Engineer: The target is an SCP2 sterol-binding domain-containing protein from a Candidatus Dormibacteraeota bacterium: MSVTPDQLFLEELPKLFQADKAGNTNATIQFDLSGDEGGQYNVRIADGQATPSRGAADSPDLTLRAEANDAVRIFTGQMDPTAAFMTGKLKIQGNMGLALKLQSLFKRPS

The starting nanobody, numbered sequentially along its chain, is: DVQLQESGGGLVQAGGSLRLSCAASGSSSNAHLMGWWRQAPGKEREFVARILGVFGIKLADSVKGRFTISIDSAENTLALQMNRLKPEDTAVYYCFAYYDSLYWGQGTQVTVSS

Modelled complex:
Amino acid sequence: MSVTPDQLFLEELPKLFQADKAGNTNATIQFDLSGDEGGQYNVRIADGQATPSRGAADSPDLTLRAEANDAVRIFTGQMDPTAAFMTGKLKIQGNMGLALKLQSLFKRPS
Amino acid sequence: DVQLQESGGGLVQAGGSLRLSCAASGSSSNAHLMGWWRQAPGKEREFVARILGVFGIKLADSVKGRFTISIDSAENTLALQMNRLKPEDTAVYYCFAYYDSLYWGQGTQVTVSS
Repeated sequence: MSVTPDQLFLEELPKLFQADKAGNTNATIQFDLSGDEGGQYNVRIADGQATPSRGAADSPDLTLRAEANDAVRIFTGQMDPTAAFMTGKLKIQGNMGLALKLQSLFKRPS
Repeated sequence: DVQLQESGGGLVQAGGSLRLSCAASGSSSNAHLMGWWRQAPGKEREFVARILGVFGIKLADSVKGRFTISIDSAENTLALQMNRLKPEDTAVYYCFAYYDSLYWGQGTQVTVSS
């Protein structure tokens, strides 16, 4: 069985956080997953910590949308995120400069 | 409708450097996927580099260690810094960006003399 969305966003993603690179970053990333195993998750980055939660954030700085199984494949390196984005399987909302800064705060599996 | 404009191409000797820029106009939102492809005479287009939001940067193996891709948030421009250029880097370089579909610039010529 592959990693579940709960395992990925609540357990594994926080382990990839690089606190030593966070500085005074304050941002919230929203994940909206569709499909049978879907749901909403958010990760708040503040005070050198990445805190995951279930549910929708009030005013996320970035929102990523995908079908739940696709999201798991993307974030575990099983699906190429560029191809997913260009075929509509992955959607990203928010400022690209911010998105690139937030990327550096997490160790990447791909 | 989105329009992309490349600049910074030119003639340079092998070992030299060039910096390409790409400016986007006509969009109310930022693209999360932007990058560069190139096409040498008589060859198919070849991937060079891209940025995809939180998934970061990817470079073609042939340019790793020599080229750097970046975004200037203040000017909303995409850049490609090309160092230690080789004659085989000679090509027309095309900027691309994905908003609701894939957009391409007109291209800028880079010529690297031996």

Where do they meet?

Analyst: On a largely hydrophobic site of helices, strands and loops. The binder's CDR1 lies against target Phe85, Ile92 and Met96, CDR2 reaches Ile74, Phe75 and Pro81, and CDR3 covers Phe85 and Met86. All structures and binding effects here are computed, and none has been checked by experiment.

Engineer: With that as the working design, what does L33R in CDR1 do?

Analyst: The mutant is predicted to bind more weakly. Binder Leu33 rests on target Thr82, Phe85 and Met86, a mostly nonpolar patch that probably suits a charge poorly. The arginine mutant has no reliable pose, so its contacts are unknown. Leucine stays.

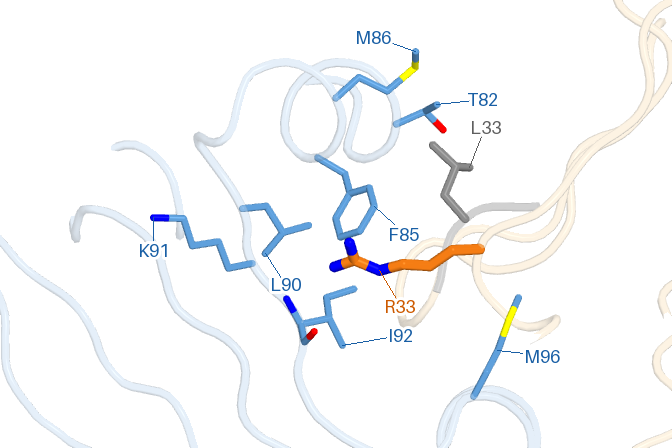
L33R overlaid on the earlier pose near target Thr82, Phe85 and Met86, with the old side chain gray, the new one orange and target residues blue. These views use one predicted model apiece and draw its polar contacts as dashes; the text counts only contacts that most of the models share.

Engineer: What about F55I in CDR2 with L102F in CDR3?

Analyst: Computed binding goes down. Binder Phe55 sits among target Leu64, Ile74, Phe75, Pro81 and Leu90, while binder Leu102 touches target Met86. Both replacements stay hydrophobic but change shape. The mutant's placement is too uncertain to show which matters, and neither is kept.

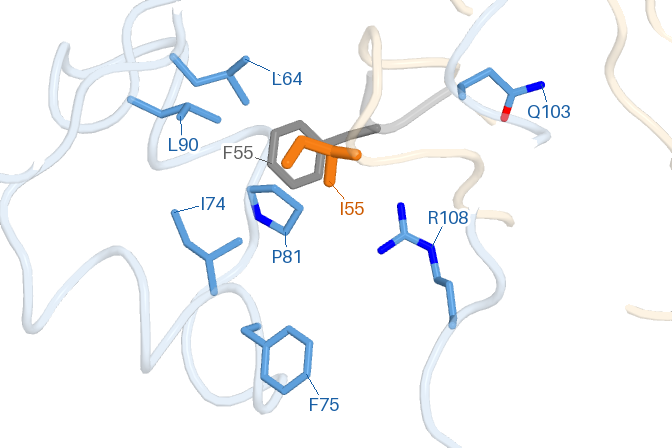
F55I among target Leu64, Ile74, Phe75, Pro81 and Leu90.

Engineer: And L52I with F55Y, both in CDR2?

Analyst: The pair is predicted to be deleterious and is dropped. Binder Leu52 lies against target Pro81, Thr82 and Phe85. Isoleucine branches nearer the backbone, and tyrosine brings a hydroxyl to Phe55's greasy pocket. Either could interfere, but no dependable pose emerges.

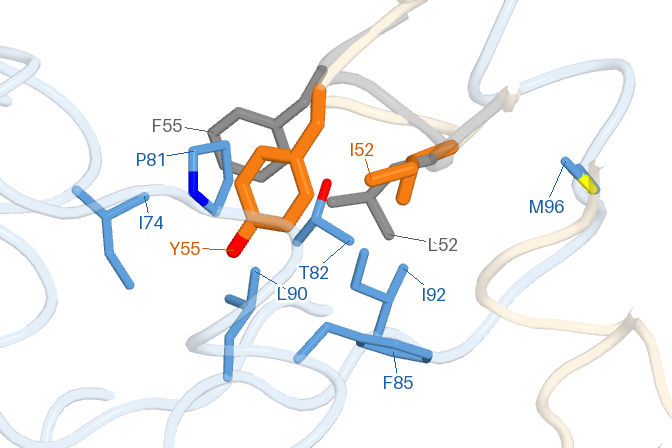
L52I and F55Y overlaid on the earlier pose near target Ile74, Pro81, Phe85 and Leu90.

Engineer: How does H32L in CDR1 fare?

Analyst: It is predicted to be neutral, so histidine stays. Binder His32 touches target Phe85, Ile92, Gly94 and Met96 and hydrogen-bonds to the Gly94 backbone. Leucine loses that bond and Phe85 but adds target Gln93 and Asn95, apparently an even trade.

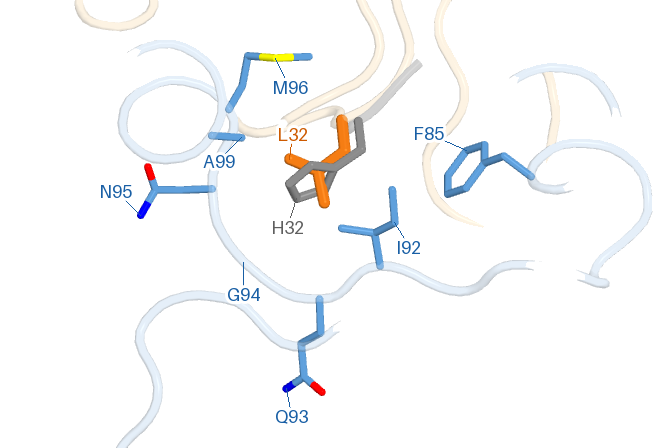
H32L beside target Phe85, Ile92, Gln93, Gly94 and Met96.

Engineer: What happens with F55V?

Analyst: Computed binding hardly moves, and the replacement is not kept. Of the ring's packing partners, valine retains only target Pro81, but its backbone hydrogen-bonds to target Arg108. Binder Val54 also trades target Ala99 for Leu64 and Ile92, so the loop may compensate for the missing ring.

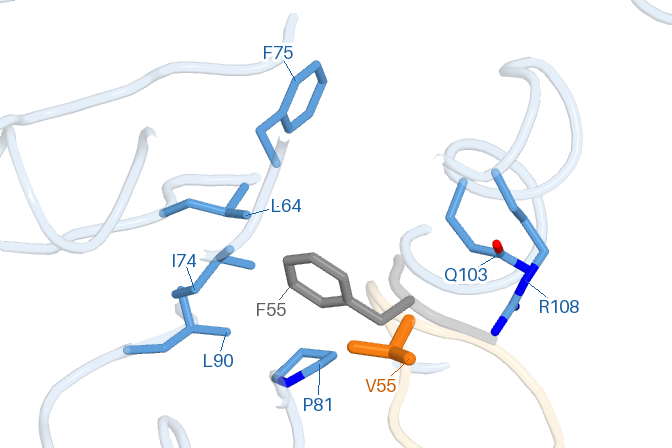
F55V near target Ile74, Phe75, Pro81 and Arg108.

Engineer: Take A31V and H32Y together in CDR1.

Analyst: The mutant is predicted to bind about as well as the working design, which stands. Binder residue 31 only grazes target Met96 either way. Tyr32 keeps histidine's contacts and adds target Leu62, Gln93 and Asn95, including a hydrogen bond to the Asn95 backbone, while binder Ile51 leaves Met96. Wider contact does not guarantee a gain.

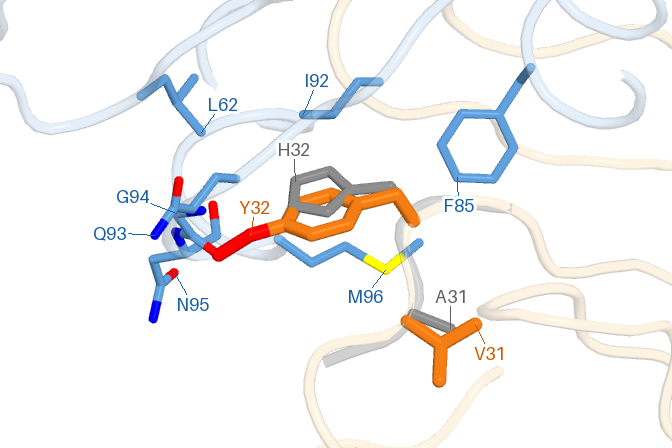
A31V and H32Y near target Leu62, Phe85, Ile92, Asn95 and Met96.

Engineer: What does Y98N do in CDR3?

Analyst: It is predicted to be neutral and is set aside. Binder Tyr98 covers target Phe85 and Met86, whereas asparagine reaches only Phe85. Elsewhere, binder Lys58 forms a salt bridge with target Asp80, and binder Leu52 exchanges target Thr82 for Ile92, which may offset the loss.

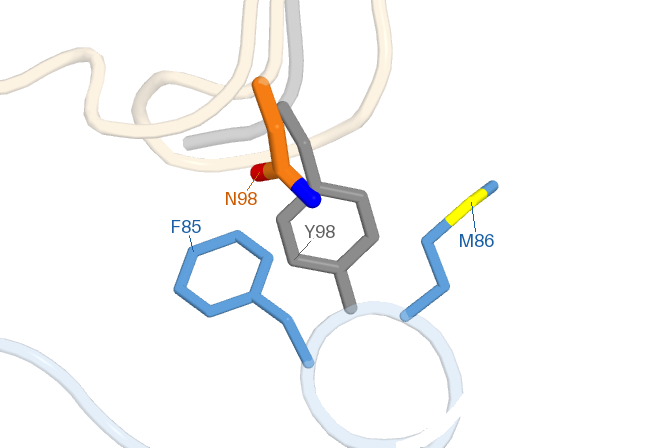
Y98N beside target Phe85 and Met86.

Engineer: And H32Y with G53A in CDR2?

Analyst: This mutant is predicted to bind much more tightly and becomes the working design. Binder Tyr32 keeps the hydrogen bond to the target's Gly94 backbone and adds Gln93 and Ala99. Glycine at 53 only skims the target helix, whereas alanine's methyl meets Ala99. Binder Val54 gains target Leu64 and Leu102, plus a backbone-to-backbone hydrogen bond with Ala99, though binder Ile51 loses Met96.

Engineer: Which replacement is responsible?

Analyst: Neither appears alone. Tyr32 brought no predicted gain alongside Val31, so alanine, or its combination with tyrosine, may be what seats CDR2 against the helix.

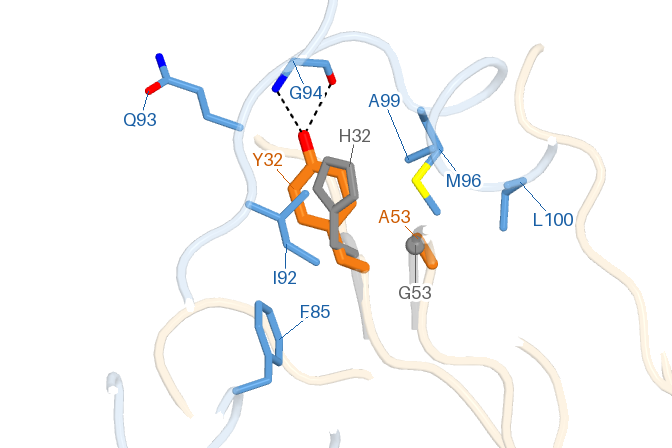
H32Y and G53A against target Phe85, Ile92, Gly94, Met96 and Ala99.

Engineer: On that background, what about Y98F?

Analyst: Computed binding goes up, and binder Phe98 joins the working design. Both rings cover target Phe85 and Met86, and tyrosine here also hydrogen-bonds to the Met86 backbone. Losing that bond does not explain a gain, though the hydroxyl may cost more to strip of water than the bond repays.

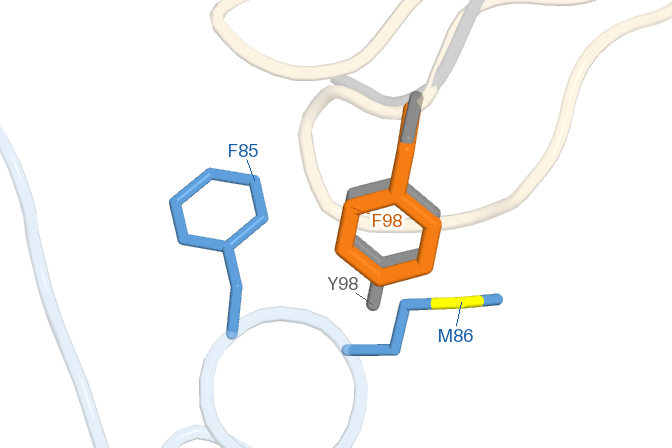
Y98F against target Phe85 and Met86.

Engineer: How does A31V do by itself?

Analyst: It is predicted to be neutral. Both binder side chains merely brush target Met96, so the extra bulk seems to find little to pack against. Alanine stays.

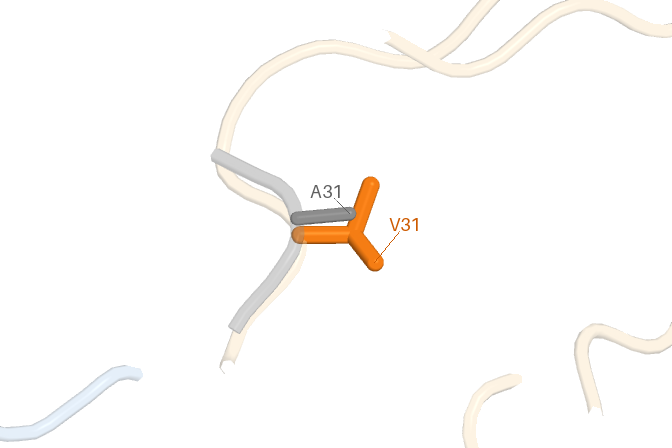
A31V, with no target residue close enough to be drawn.

Engineer: What about I51T with V54L in CDR2?

Analyst: The mutant is predicted to bind far more weakly and is discarded. Binder residue 51 has only glancing contact with target Leu100, before and after. Leu54 keeps the backbone hydrogen bond to target Ala99 but trades packing there for Leu62, and binder Ala53 loses target Met96. The longer side chain may unseat the loop, though threonine could contribute.

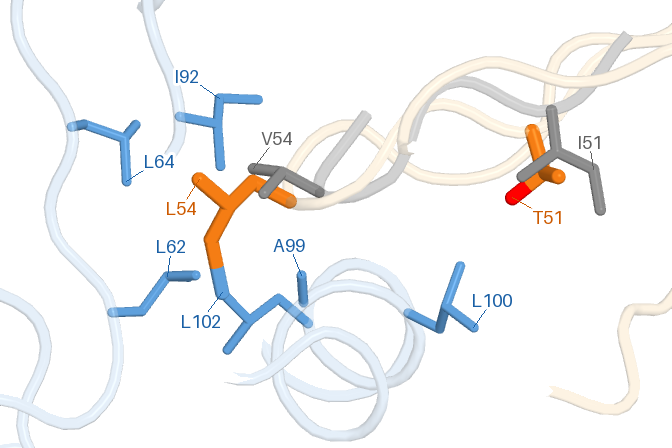
I51T and V54L near target Leu62, Leu64, Ala99, Leu100 and Leu102.

Engineer: And F98S?

Analyst: Computed binding goes down, so phenylalanine stays. Serine scarcely reaches target Phe85 and leaves Met86, probably giving up useful nonpolar packing. Asparagine's earlier neutral result was against tyrosine, and came with new contacts elsewhere.

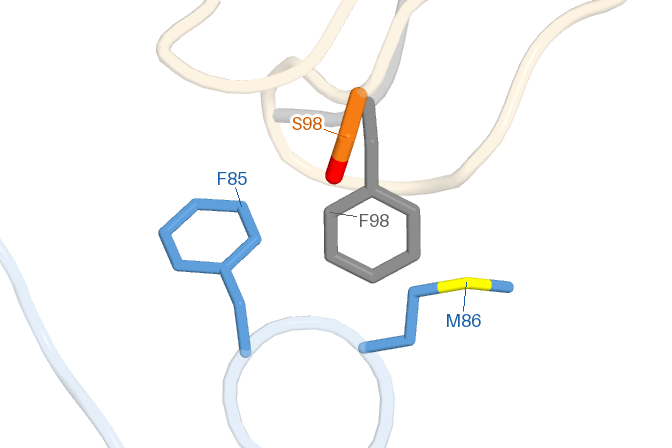
F98S beside target Phe85 and Met86.

Engineer: What do V54L and F98Y do together?

Analyst: They are predicted to be strongly deleterious, and neither is kept. Binder Leu54 reaches target Ile29 and Leu62 but again stops packing against Ala99, as does binder Tyr32. Tyr98 holds only target Phe85. Restoring tyrosine undoes an earlier gain, but Leu54 is common to both large predicted losses, which suggests a poor fit without isolating it.

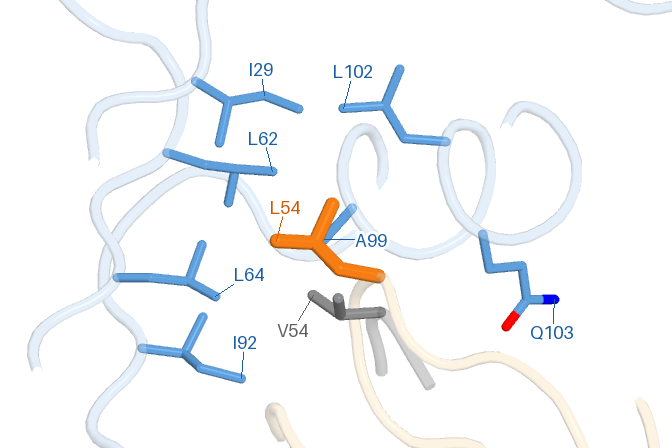
V54L among target Ile29, Leu62, Leu64, Ala99 and Leu102.

Engineer: How does Y32R fare?

Analyst: Computed binding drops sharply, and tyrosine stays. Arginine keeps target Phe85 and Ile92 but loses Gln93, Met96 and Ala99, and its hydrogen bond moves from the Gly94 backbone to that of Ile92. Binder Ala53 and Val54 lose helix contacts, and binder Arg50 comes near the like-charged target Arg108. A flexible, charged chain seems a poor substitute for the ring.

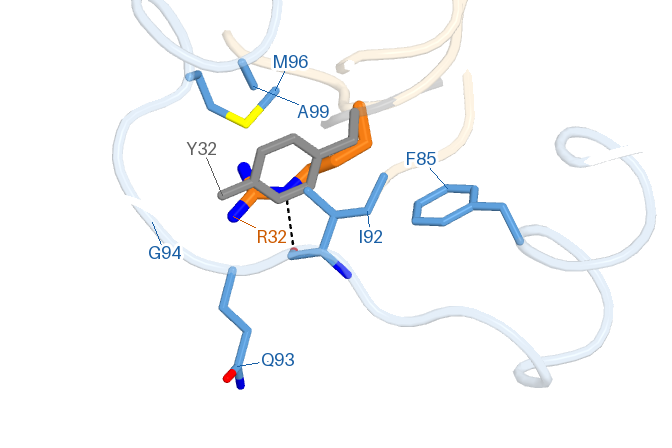
Y32R near target Phe85, Ile92, Gly94, Met96 and Ala99.

Engineer: What about I57P in CDR2?

Analyst: It is predicted to be beneficial and enters the working design. Binder residue 57 makes only faint contact with target Gln103 in either form, so the effect looks indirect. Binder Arg50 gains packing against target Thr82, and binder Ala53 against target Leu100. Proline restricts the backbone and may steady the loop.

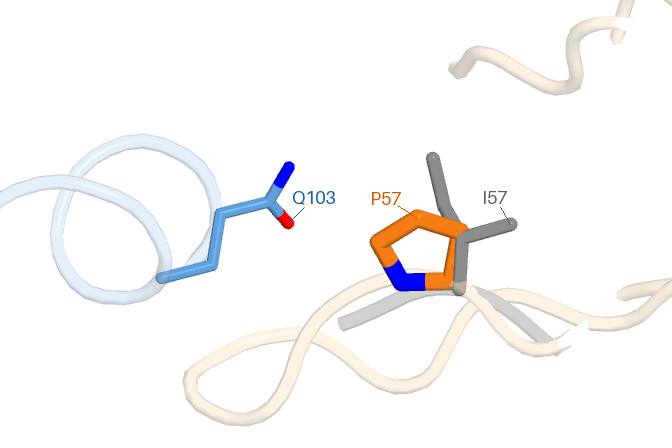
I57P near target Gln103.

Engineer: And V54K?

Analyst: The mutant is predicted to bind much more weakly, so valine stays. Binder Val54 nestles among target Leu64, Ile92, Ala99 and Leu102, with backbone hydrogen bonds to Ala99 and Gln103. Burying a long, charged lysine there is probably costly, although the mutant cannot be placed with confidence.

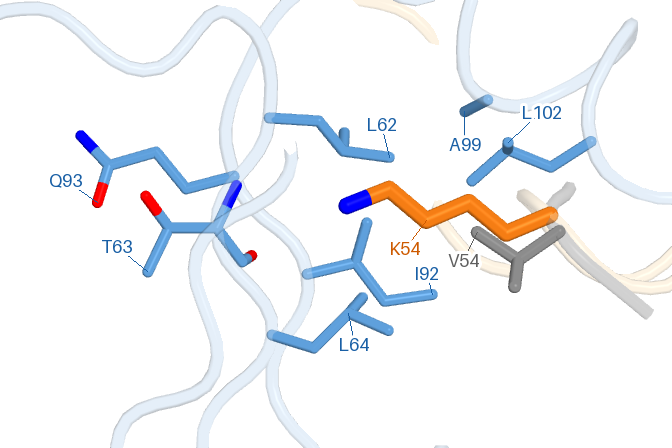
V54K overlaid on the earlier pose near target Leu64, Ile92, Ala99 and Leu102.

Engineer: What does Y32R do with Pro57 present?

Analyst: Computed binding goes down, though less steeply than before, and tyrosine is retained. Arginine now keeps target Met96 and hydrogen-bonds to the Ile92 and Gly94 backbones, but still loses Gln93 and Ala99. Binder Asn30 loses its bond to target Gly94, Ala53 leaves target Leu100, and framework Ile71 leaves target Met96. Arginine's bonds apparently cannot replace the ring's packing.

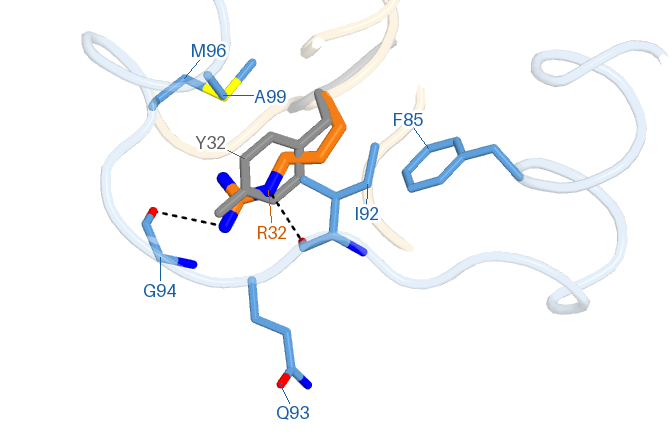
Y32R beside target Phe85, Ile92, Gln93, Gly94 and Met96.

Engineer: Which design comes out best overall?

Analyst: The one carrying H32Y, G53A, I57P and Y98F. It has a confidently modelled interface and is predicted to bind far more tightly than the start: DVQLQESGGGLVQAGGSLRLSCAASGSSSNAYLMGWWRQAPGKEREFVARILAVFGPKLADSVKGRFTISIDSAENTLALQMNRLKPEDTAVYYCFAFYDSLYWGQGTQVTVSS

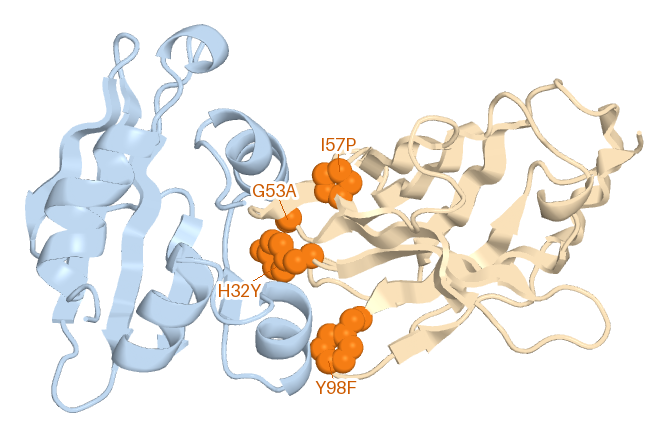
The final complex, with the target pale blue, the binder pale orange and the side chains that differ from the start as orange spheres.

Engineer: So what does this target want from a binder?

Analyst: The predictions favor closely fitted hydrophobic side chains, supported by hydrogen bonds to the target backbone. In CDR1, that means tyrosine at 32, spanning target Phe85 to Ala99 and bonding to Gly94, and leucine at 33 against Thr82, Phe85 and Met86. In CDR3, phenylalanine at 98 suits target Phe85 and Met86 better than tyrosine or serine.

In CDR2, they favor alanine at 53, paired with Tyr32, against the target helix bearing Met96, Ala99 and Leu100. Beside it they prefer a compact valine at 54, with proline at 57 behind. Binder Leu52 and Phe55 cover the surface around target Pro81, although valine at 55 was tolerated in the starting design. Position 31 offers little.

They disfavor positively charged side chains at binder positions 32, 33 and 54, and probably extra length at 54, even when it is hydrophobic.